# A minibinder interface on an archaeal DNA methyltransferase

The target was an archaeal methylated-DNA--[protein]-cysteine S-methyltransferase, an enzyme that repairs DNA by moving an alkyl group from guanine onto one of its own cysteines. Its binding site combined the end of a strand, several loops and neighbouring helices, which a 67-residue minibinder approached mainly through two helices of its own. All structures and binding effects described here were predicted, and none was measured.

Target sequence: MKSSGWKKHRLKVEKMVNDANSLFELPCGILLATASEKGLKRLIFLSPEEQTKWKRLLVFSRPTLLQKGILSSVDKWLSQFIEKKELPDVKLDLQGTDFQKDVWMALNSTIVGETISYGDLAKKAGHEGASRAVGTAMAANPVTVIVPCHRVLKSGGDLGDYSGFGGVITKQWLLKHEAIK

Starting binder: SKMKLSPLAKEFIDWLIETLNEPGYIESRSEKIRKVYRNQIRRYLKYYELSGEIRSKLEKILERLSQ

Co-folded model of the target and the binder:
Amino acid sequence: MKSSGWKKHRLKVEKMVNDANSLFELPCGILLATASEKGLKRLIFLSPEEQTKWKRLLVFSRPTLLQKGILSSVDKWLSQFIEKKELPDVKLDLQGTDFQKDVWMALNSTIVGETISYGDLAKKAGHEGASRAVGTAMAANPVTVIVPCHRVLKSGGDLGDYSGFGGVITKQWLLKHEAIK
Amino acid sequence: SKMKLSPLAKEFIDWLIETLNEPGYIESRSEKIRKVYRNQIRRYLKYYELSGEIRSKLEKILERLSQ
């Protein structure tokens, strides 16, 4: 067994399950998806520099079967979004405060093509009167597009800001895409 | 070194060109918003292989955004 005993123990050293990452595409940009075994943790638009970085990093990606399932559900969701078909479920593993999760859950209950004001979103989230804090929670949205912060408008229909890469242009495209049905 | 333009990215660029060519649209945008458009167009010109037609359209729009 020449050192094979210690090799077996080394191979049995507990290995932490790292999140899995993948790249996806919409017309408006390239998205990085990050999945735990519980669900999708992150979906964000990348700059060209970030795209180059992640293409190199993804060479080392080794997703578990559970993580592959989550990423496959994101792939299906995005394909159906592009084709303007009914959107399937994607399990989420949202990291944030209880307030942030209330806001993100209220966003998830909105309908494709619908828009909502900051004030009405605050009410829907159970935090009436917290419109400014809702804006902060939206800027912290970890799962863009699927958690649809782009549907929130200022009173009077003003687009406001969008924190995703591409800014207001991305928001405008997403709203136009959802409205053309 | 430049990235190829996927069919999805081309769809978005066509939409962008059409939007920015609407009469009066650029002129009604704030400087903050015009900056966002200029930066996006500069990224396409810098990082992507574009047809001569698309490149020419984007360059003309960038000039109008920079007035």

Each candidate carried one or two swaps in the binder and was compared with the incumbent, the best design up to that point.

## The starting contacts of helices 1 and 2

The first candidate changed leucine 8 to asparagine and lysine 10 to isoleucine. In helix 1, Leu8 had rested against the target's Glu25, Leu26, Pro27 and Ile82, while Lys10 had no lasting contact. Following these swaps, the binder was predicted to bind far more weakly. It could no longer be placed reliably on the target. A small polar amide probably suited this largely nonpolar patch poorly, although the two effects were not separated.

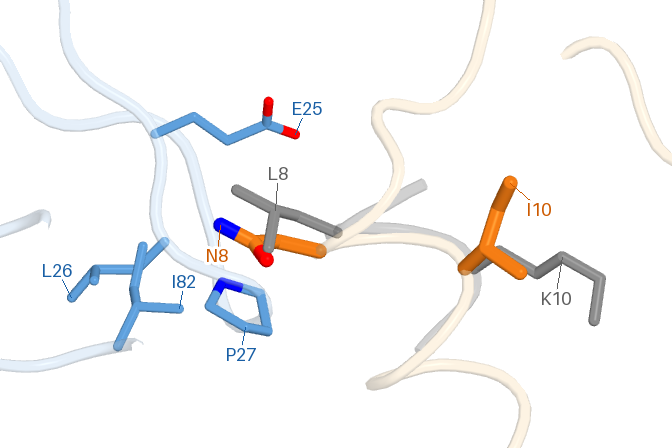
Leucine 8 to asparagine and lysine 10 to isoleucine, overlaid on the earlier pose near target Glu25, Leu26, Pro27 and Ile82, with old side chains gray, new ones orange and target residues blue. Each close-up shows one of several predicted models, with close polar atoms joined by dashes; the description keeps to bonds found in a majority of the models.

In helix 2, lysine 32 to leucine was paired with arginine 43 to methionine. Lys32 had formed a salt bridge with target Asp161, and Arg43 had lain against target Pro48 and Phe165. The modelled interaction kept roughly the strength of the incumbent. Leu32 found no steady partner, Met43 retained only Pro48, and binder Ile33 left target Val168. These peripheral contacts apparently contributed little.

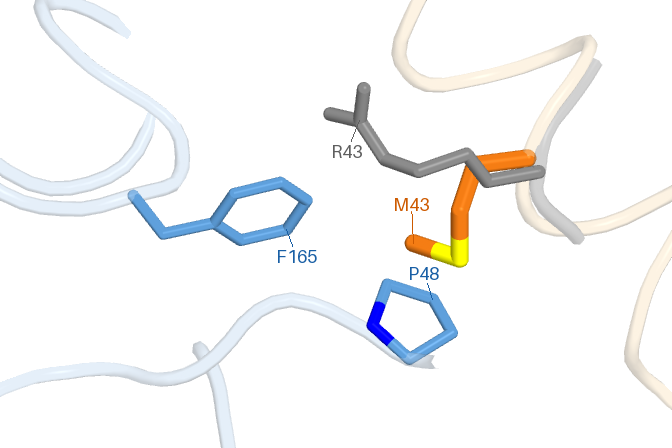
Arginine 43 to methionine, with target Pro48 and Phe165.

Next came tyrosine 25 to glutamine with tyrosine 47 to histidine. Tyr25, in a binder loop, had hydrogen-bonded to target Gln172; Tyr47, in helix 2, had touched target Pro48 and hydrogen-bonded to Glu49. The pair weakened predicted affinity. Gln25 only grazed Gln172 and His47 kept just Pro48, although binder Leu16 now met target Ile169. Both hydrogen bonds were gone, plausibly because the shorter side chains could not reach as far as a tyrosine hydroxyl.

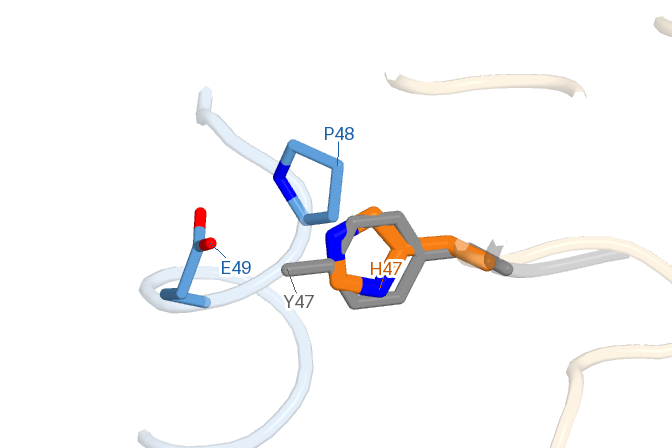
Tyrosine 47 to histidine, with target Pro48 and Glu49.

Phenylalanine 12 to tyrosine altered a helix 1 ring that sat among the target's Pro27, Cys28, Ile169 and Trp173. The swap greatly weakened predicted binding, and no dependable pose emerged. Since tyrosine adds only a hydroxyl, the pocket probably offered that group too little room or no partner to replace water.

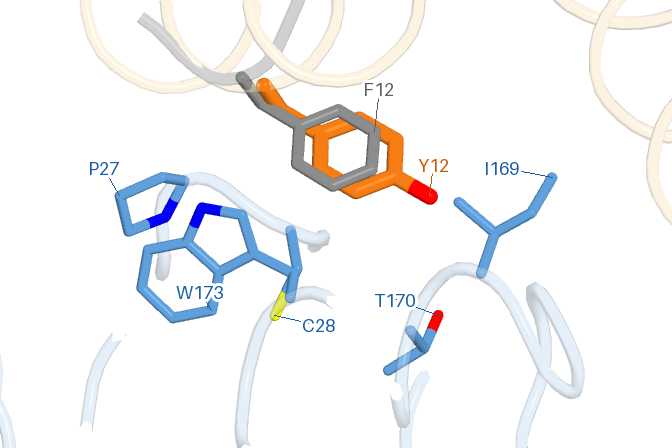
Phenylalanine 12 to tyrosine, with target Pro27, Cys28, Ile169 and Trp173.

Tyrosine 37 to tryptophan replaced a helix 2 residue that both leaned on target Ile169 and hydrogen-bonded to Gln172. Following the swap, the binder was expected to bind more weakly. Trp37 kept Ile169 but lost the hydrogen bond, and binder Val36 came away from Ile169. New contacts from binder Leu16 to Ile169 and binder Tyr47 to target Glu49 did not compensate. The bulkier ring seemed unable to serve both of tyrosine's roles.

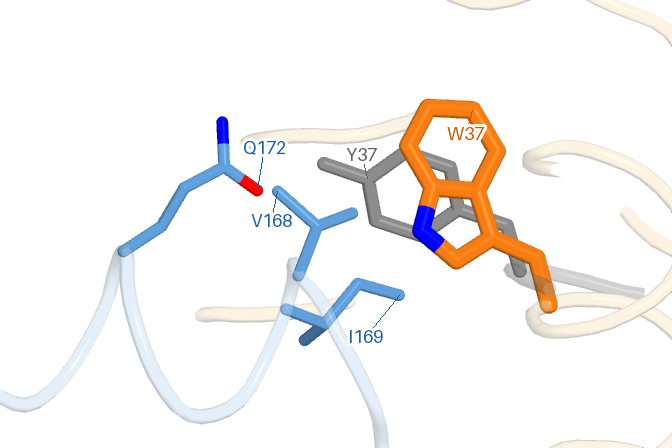
Tyrosine 37 to tryptophan, with target Val168, Ile169 and Gln172.

Another candidate combined leucine 8 to lysine with isoleucine 33 to glutamate. Leu8 had covered the target patch of Glu25, Leu26, Pro27 and Ile82, and Ile33, in helix 2, had touched target Val168. The computed interaction lost strength against the incumbent. Lys8 no longer reached Ile82, and Glu33 had no stable contact. Both swaps brought charge to nonpolar surfaces, so either could have been responsible.

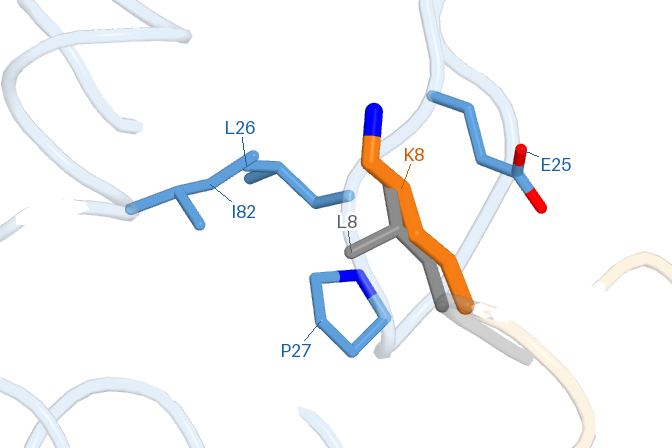
Leucine 8 to lysine, with target Glu25, Leu26, Pro27 and Ile82.

Leucine 8 to methionine changed the residue on that same patch by itself. Predicted affinity fell. Met8 preserved all of leucine's partners, so the contacts did not readily explain the loss. Elsewhere, as in the preceding candidate, binder Met3 replaced Arg43 against target Pro48, and binder Tyr47 settled against Glu49. Leucine's branched shape may have fitted better than a flexible chain.

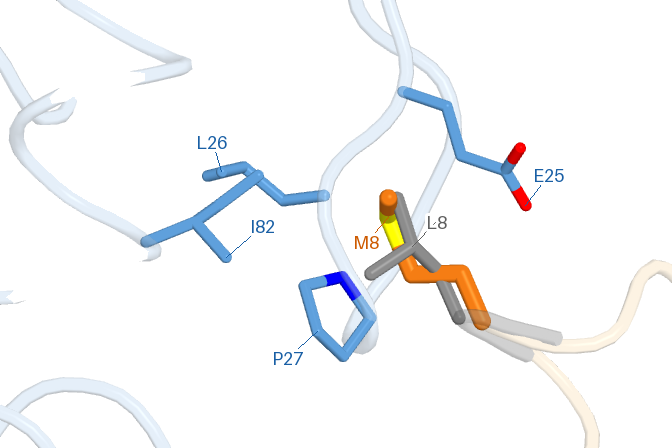
Leucine 8 to methionine, with target Glu25, Leu26, Pro27 and Ile82.

## The surroundings of target Pro27 and the interface rim

Glutamate 11 to isoleucine was made together with glutamate 22 to lysine. Glu11, in helix 1, had only brushed target Pro27, and Glu22, in a loop, had no steady contact. The pair improved predicted binding, and the candidate became the incumbent. Ile11 packed against Pro27, while Lys22 still had no partner. Binder Met3 gained target Pro48, and Ile33 loosened from target Val168. Nonpolar cover for the proline ring was a likely benefit, though the charge reversal at position 22 could also have contributed.

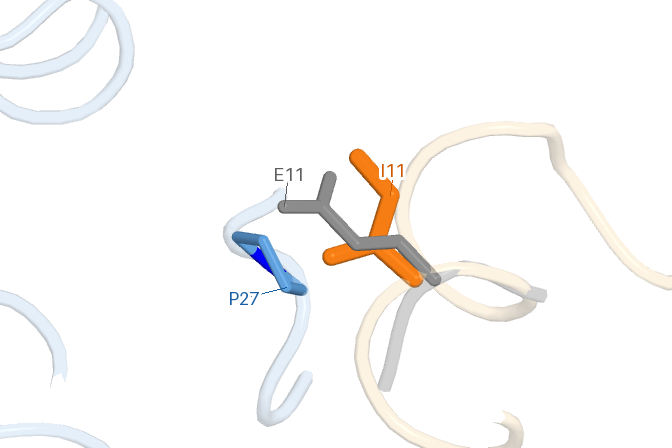
Glutamate 11 to isoleucine, with target Pro27.

Isoleucine 11 to valine then accompanied phenylalanine 12 to glutamate. Both original residues had touched target Pro27, with Phe12 also contacting Cys28, Ile169 and Trp173. Following these swaps, the binder was predicted to bind far more weakly, and its position became uncertain. A carboxylate in a hydrophobic pocket was the likelier cause, since burying a charge is costly, but valine was not examined alone.

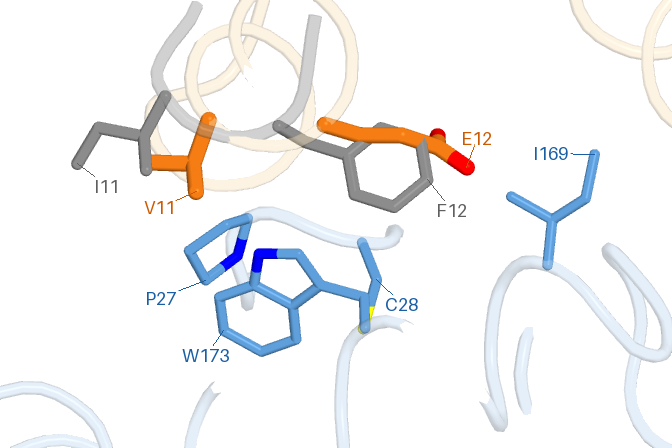
Isoleucine 11 to valine and phenylalanine 12 to glutamate, overlaid on the earlier pose with target Pro27, Cys28, Ile169 and Trp173.

Tyrosine 48 to isoleucine affected a binder loop residue in marginal contact with target Gln51. The predicted interaction stayed about as strong as the incumbent's, which was retained. Ile48 made no persistent contact, and binder Met3 slipped from target Pro48. Neither contact appeared to matter much.

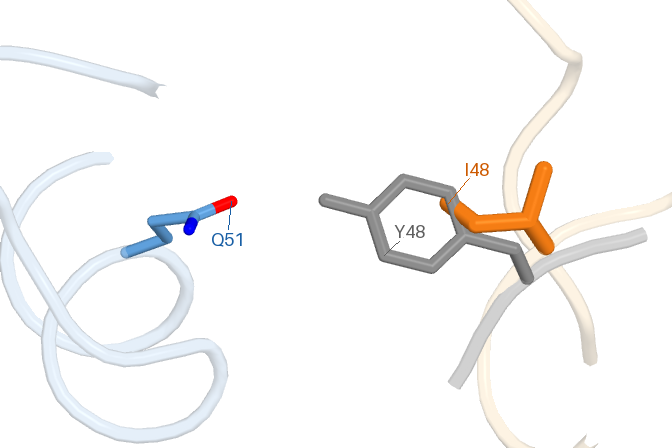
Tyrosine 48 to isoleucine, with target Gln51.

Phenylalanine 12 to tryptophan was combined with tyrosine 48 to serine, altering both the ring between target Pro27 and Trp173 and the residue that skimmed target Gln51. Predicted affinity dropped sharply, and no reliable complex was obtained. Because position 48 had already tolerated losing its ring, the likelier explanation was that tryptophan overfilled the pocket.

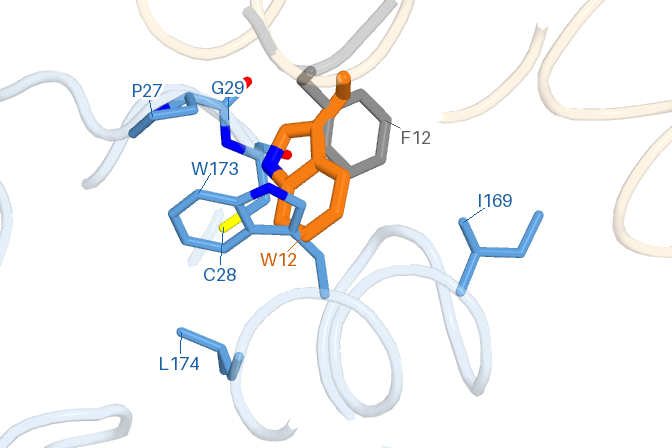
Phenylalanine 12 to tryptophan, overlaid on the earlier pose with target Pro27, Cys28, Ile169 and Trp173.

## Helix 2 against target Val168 and Ile169

Isoleucine 33 to methionine changed a residue that, in the incumbent, scarcely reached target Val168. The swap improved predicted binding and was carried forward. Met33 packed against Val168, suggesting that its longer, unbranched chain closed a gap while remaining nonpolar.

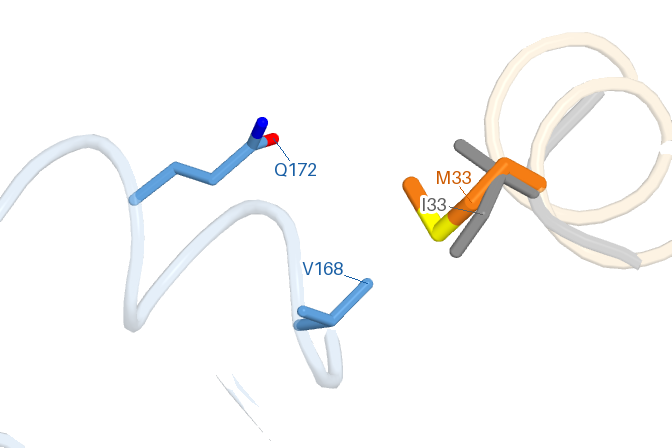
Isoleucine 33 to methionine, with target Val168 and Gln172.

Valine 36 to alanine and glutamine 40 to threonine changed residues one helical turn apart, both resting on target Ile169. Following these swaps, the binder was predicted to bind more strongly, and this candidate became the incumbent. Both smaller residues kept Ile169, while binder Met33 gained target Leu159 and binder Arg43 regained target Pro48. The reduced bulk may have let helix 2 sit closer, although neither swap could be credited alone.

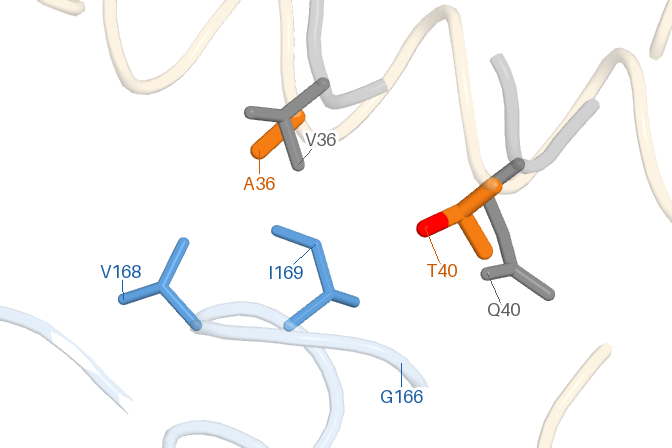
Valine 36 to alanine and glutamine 40 to threonine, with target Gly166, Val168 and Ile169.

## The faces around target Pro27, Trp173 and Ile169

Isoleucine 11 to methionine exchanged the side chain lying on target Pro27. The modelled interaction roughly matched that of the incumbent, so Ile11 stayed. Met11 made the same contact, implying that nonpolar character mattered more here than exact shape.

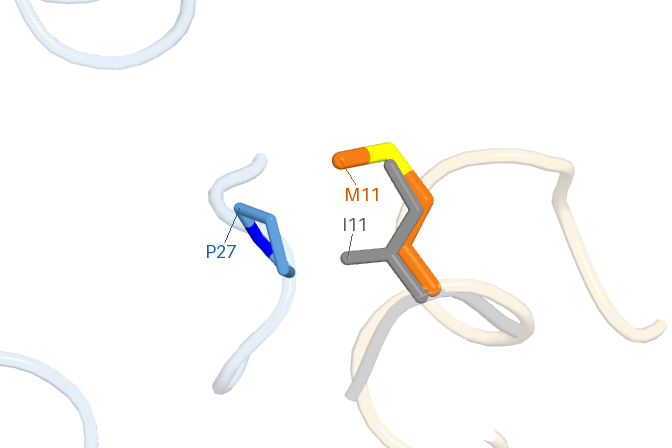
Isoleucine 11 to methionine, with target Pro27.

Tryptophan 15 to phenylalanine was paired with arginine 43 to glutamate. Trp15, in helix 1, had spanned the target's Ile169, Gln172, Trp173 and Lys176, and Arg43 had touched target Pro48 and Phe165. Predicted affinity was much reduced. Phe15 lost Ile169, and Glu43 made only faint contact with arginine's partners. The earlier tolerance of Met43 pointed toward the smaller ring as a cause, but a negative charge near target Glu49 could also have been unfavorable.

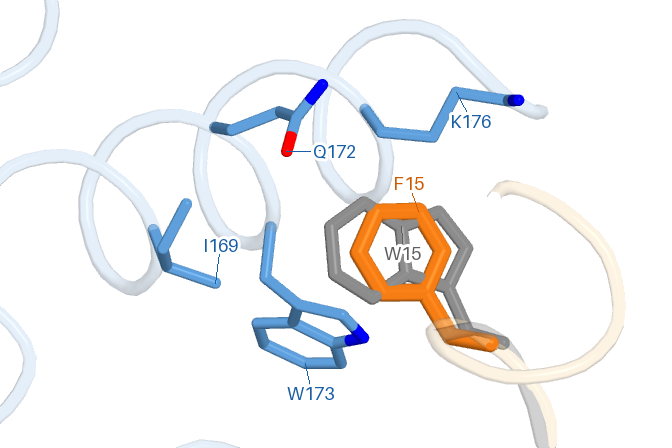
Tryptophan 15 to phenylalanine, with target Ile169, Gln172, Trp173 and Lys176.

Phenylalanine 12 to tyrosine recurred, now with tyrosine 37 to aspartate. Both original rings had touched target Ile169, with Phe12 filling its pocket and Tyr37 hydrogen-bonding to target Gln172. The pair weakened predicted binding. This time Tyr12 was placed against target Pro27, Cys28 and Trp173, but it missed Ile169, which Asp37 hardly touched. Binder Ala36 and Thr40 also left Ile169, and Met33 left target Leu159. New contacts from binder Leu16 to Ile169 and Arg29 to Gln172 did not make up for what looked like a loosening of helix 2.

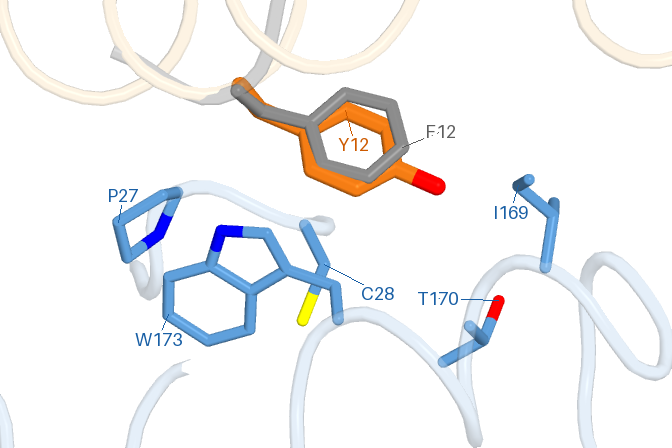
Phenylalanine 12 to tyrosine, with target Pro27, Cys28, Ile169 and Trp173.

Alanine 36 to isoleucine came with tyrosine 47 to methionine. Ala36 had touched target Ile169, while Tyr47 had lain against target Pro48 and Glu49 and hydrogen-bonded to the latter. Following these swaps, the binder was expected to bind more weakly. Ile36 added target Val168, but Met47 kept only Pro48; binder Met3 lost Pro48, and Met33 lost target Leu159. The missing hydrogen bond, the branched bulk at position 36, or both could have accounted for the decline.

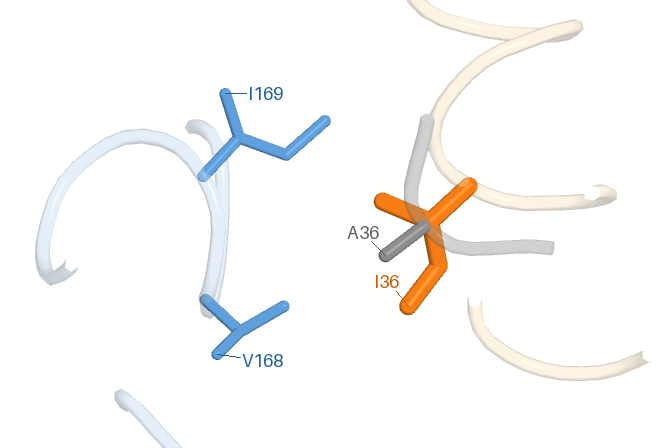
Alanine 36 to isoleucine, with target Val168 and Ile169.

Alanine 36 to glutamate changed that small residue on target Ile169 by itself. The computed interaction kept about the strength of the incumbent, and Ala36 was retained. Glu36 touched both target Val168 and Ile169, perhaps through its methylene groups, with its charge left in solvent. Small size was therefore not a strict requirement here.

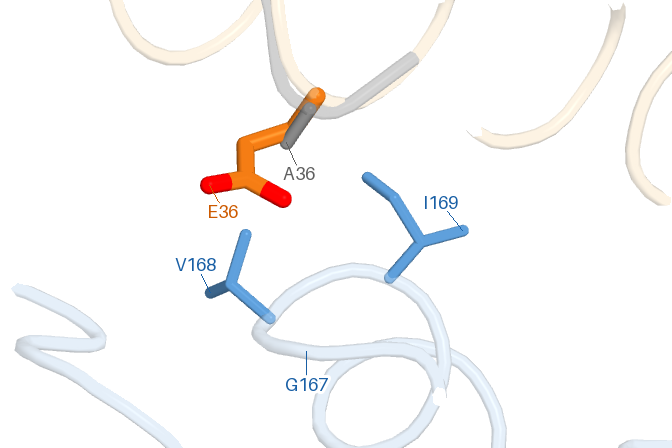
Alanine 36 to glutamate, with target Gly167, Val168 and Ile169.

## The preferences of the site

The best design overall carried glutamate 11 to isoleucine, glutamate 22 to lysine, isoleucine 33 to methionine, valine 36 to alanine and glutamine 40 to threonine. It was predicted to bind far better than the starting design, with a confidently modelled interface.

Final binder: SKMKLSPLAKIFIDWLIETLNKPGYIESRSEKMRKAYRNTIRRYLKYYELSGEIRSKLEKILERLSQ

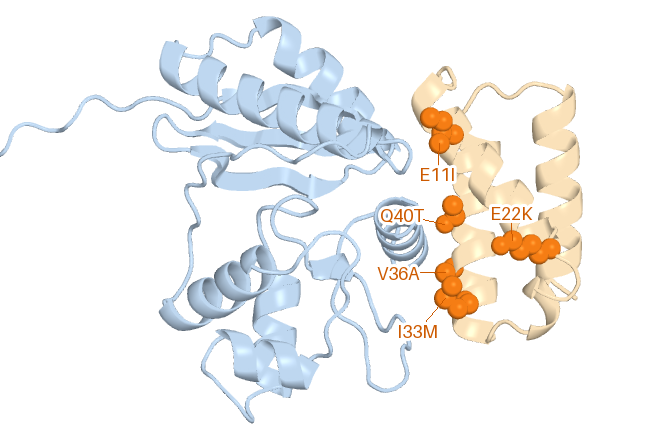
The final complex, with the target pale blue, the binder pale orange and side chains that differ from the start as orange spheres.

The predictions favored a closely fitted nonpolar core on helix 1. Binder Phe12 suited the pocket formed by target Pro27, Cys28, Ile169 and Trp173, and every candidate that added a hydroxyl, charge or bulk there fared worse. Leucine was preferred at position 8, even over methionine, whereas either isoleucine or methionine at position 11 could cover target Pro27. Trp15 appeared worth keeping, although it was changed only in a pair.

On helix 2, the predictions favored the reach of Met33 toward target Val168 and Leu159, and the compact pair of Ala36 and Thr40 against Ile169, with glutamate also tolerated at position 36. Tyr37 supplied both packing and a hydrogen bond to target Gln172. Tyr25 and Tyr47 seemed useful as partners for target Gln172 and Glu49, though the evidence came from paired swaps. Binder positions 32, 43 and 48 accepted the nonpolar replacements tried, with little predicted effect. The changes to avoid were polar, charged or oversized side chains in the core, and the removal of tyrosines that made hydrogen bonds around it.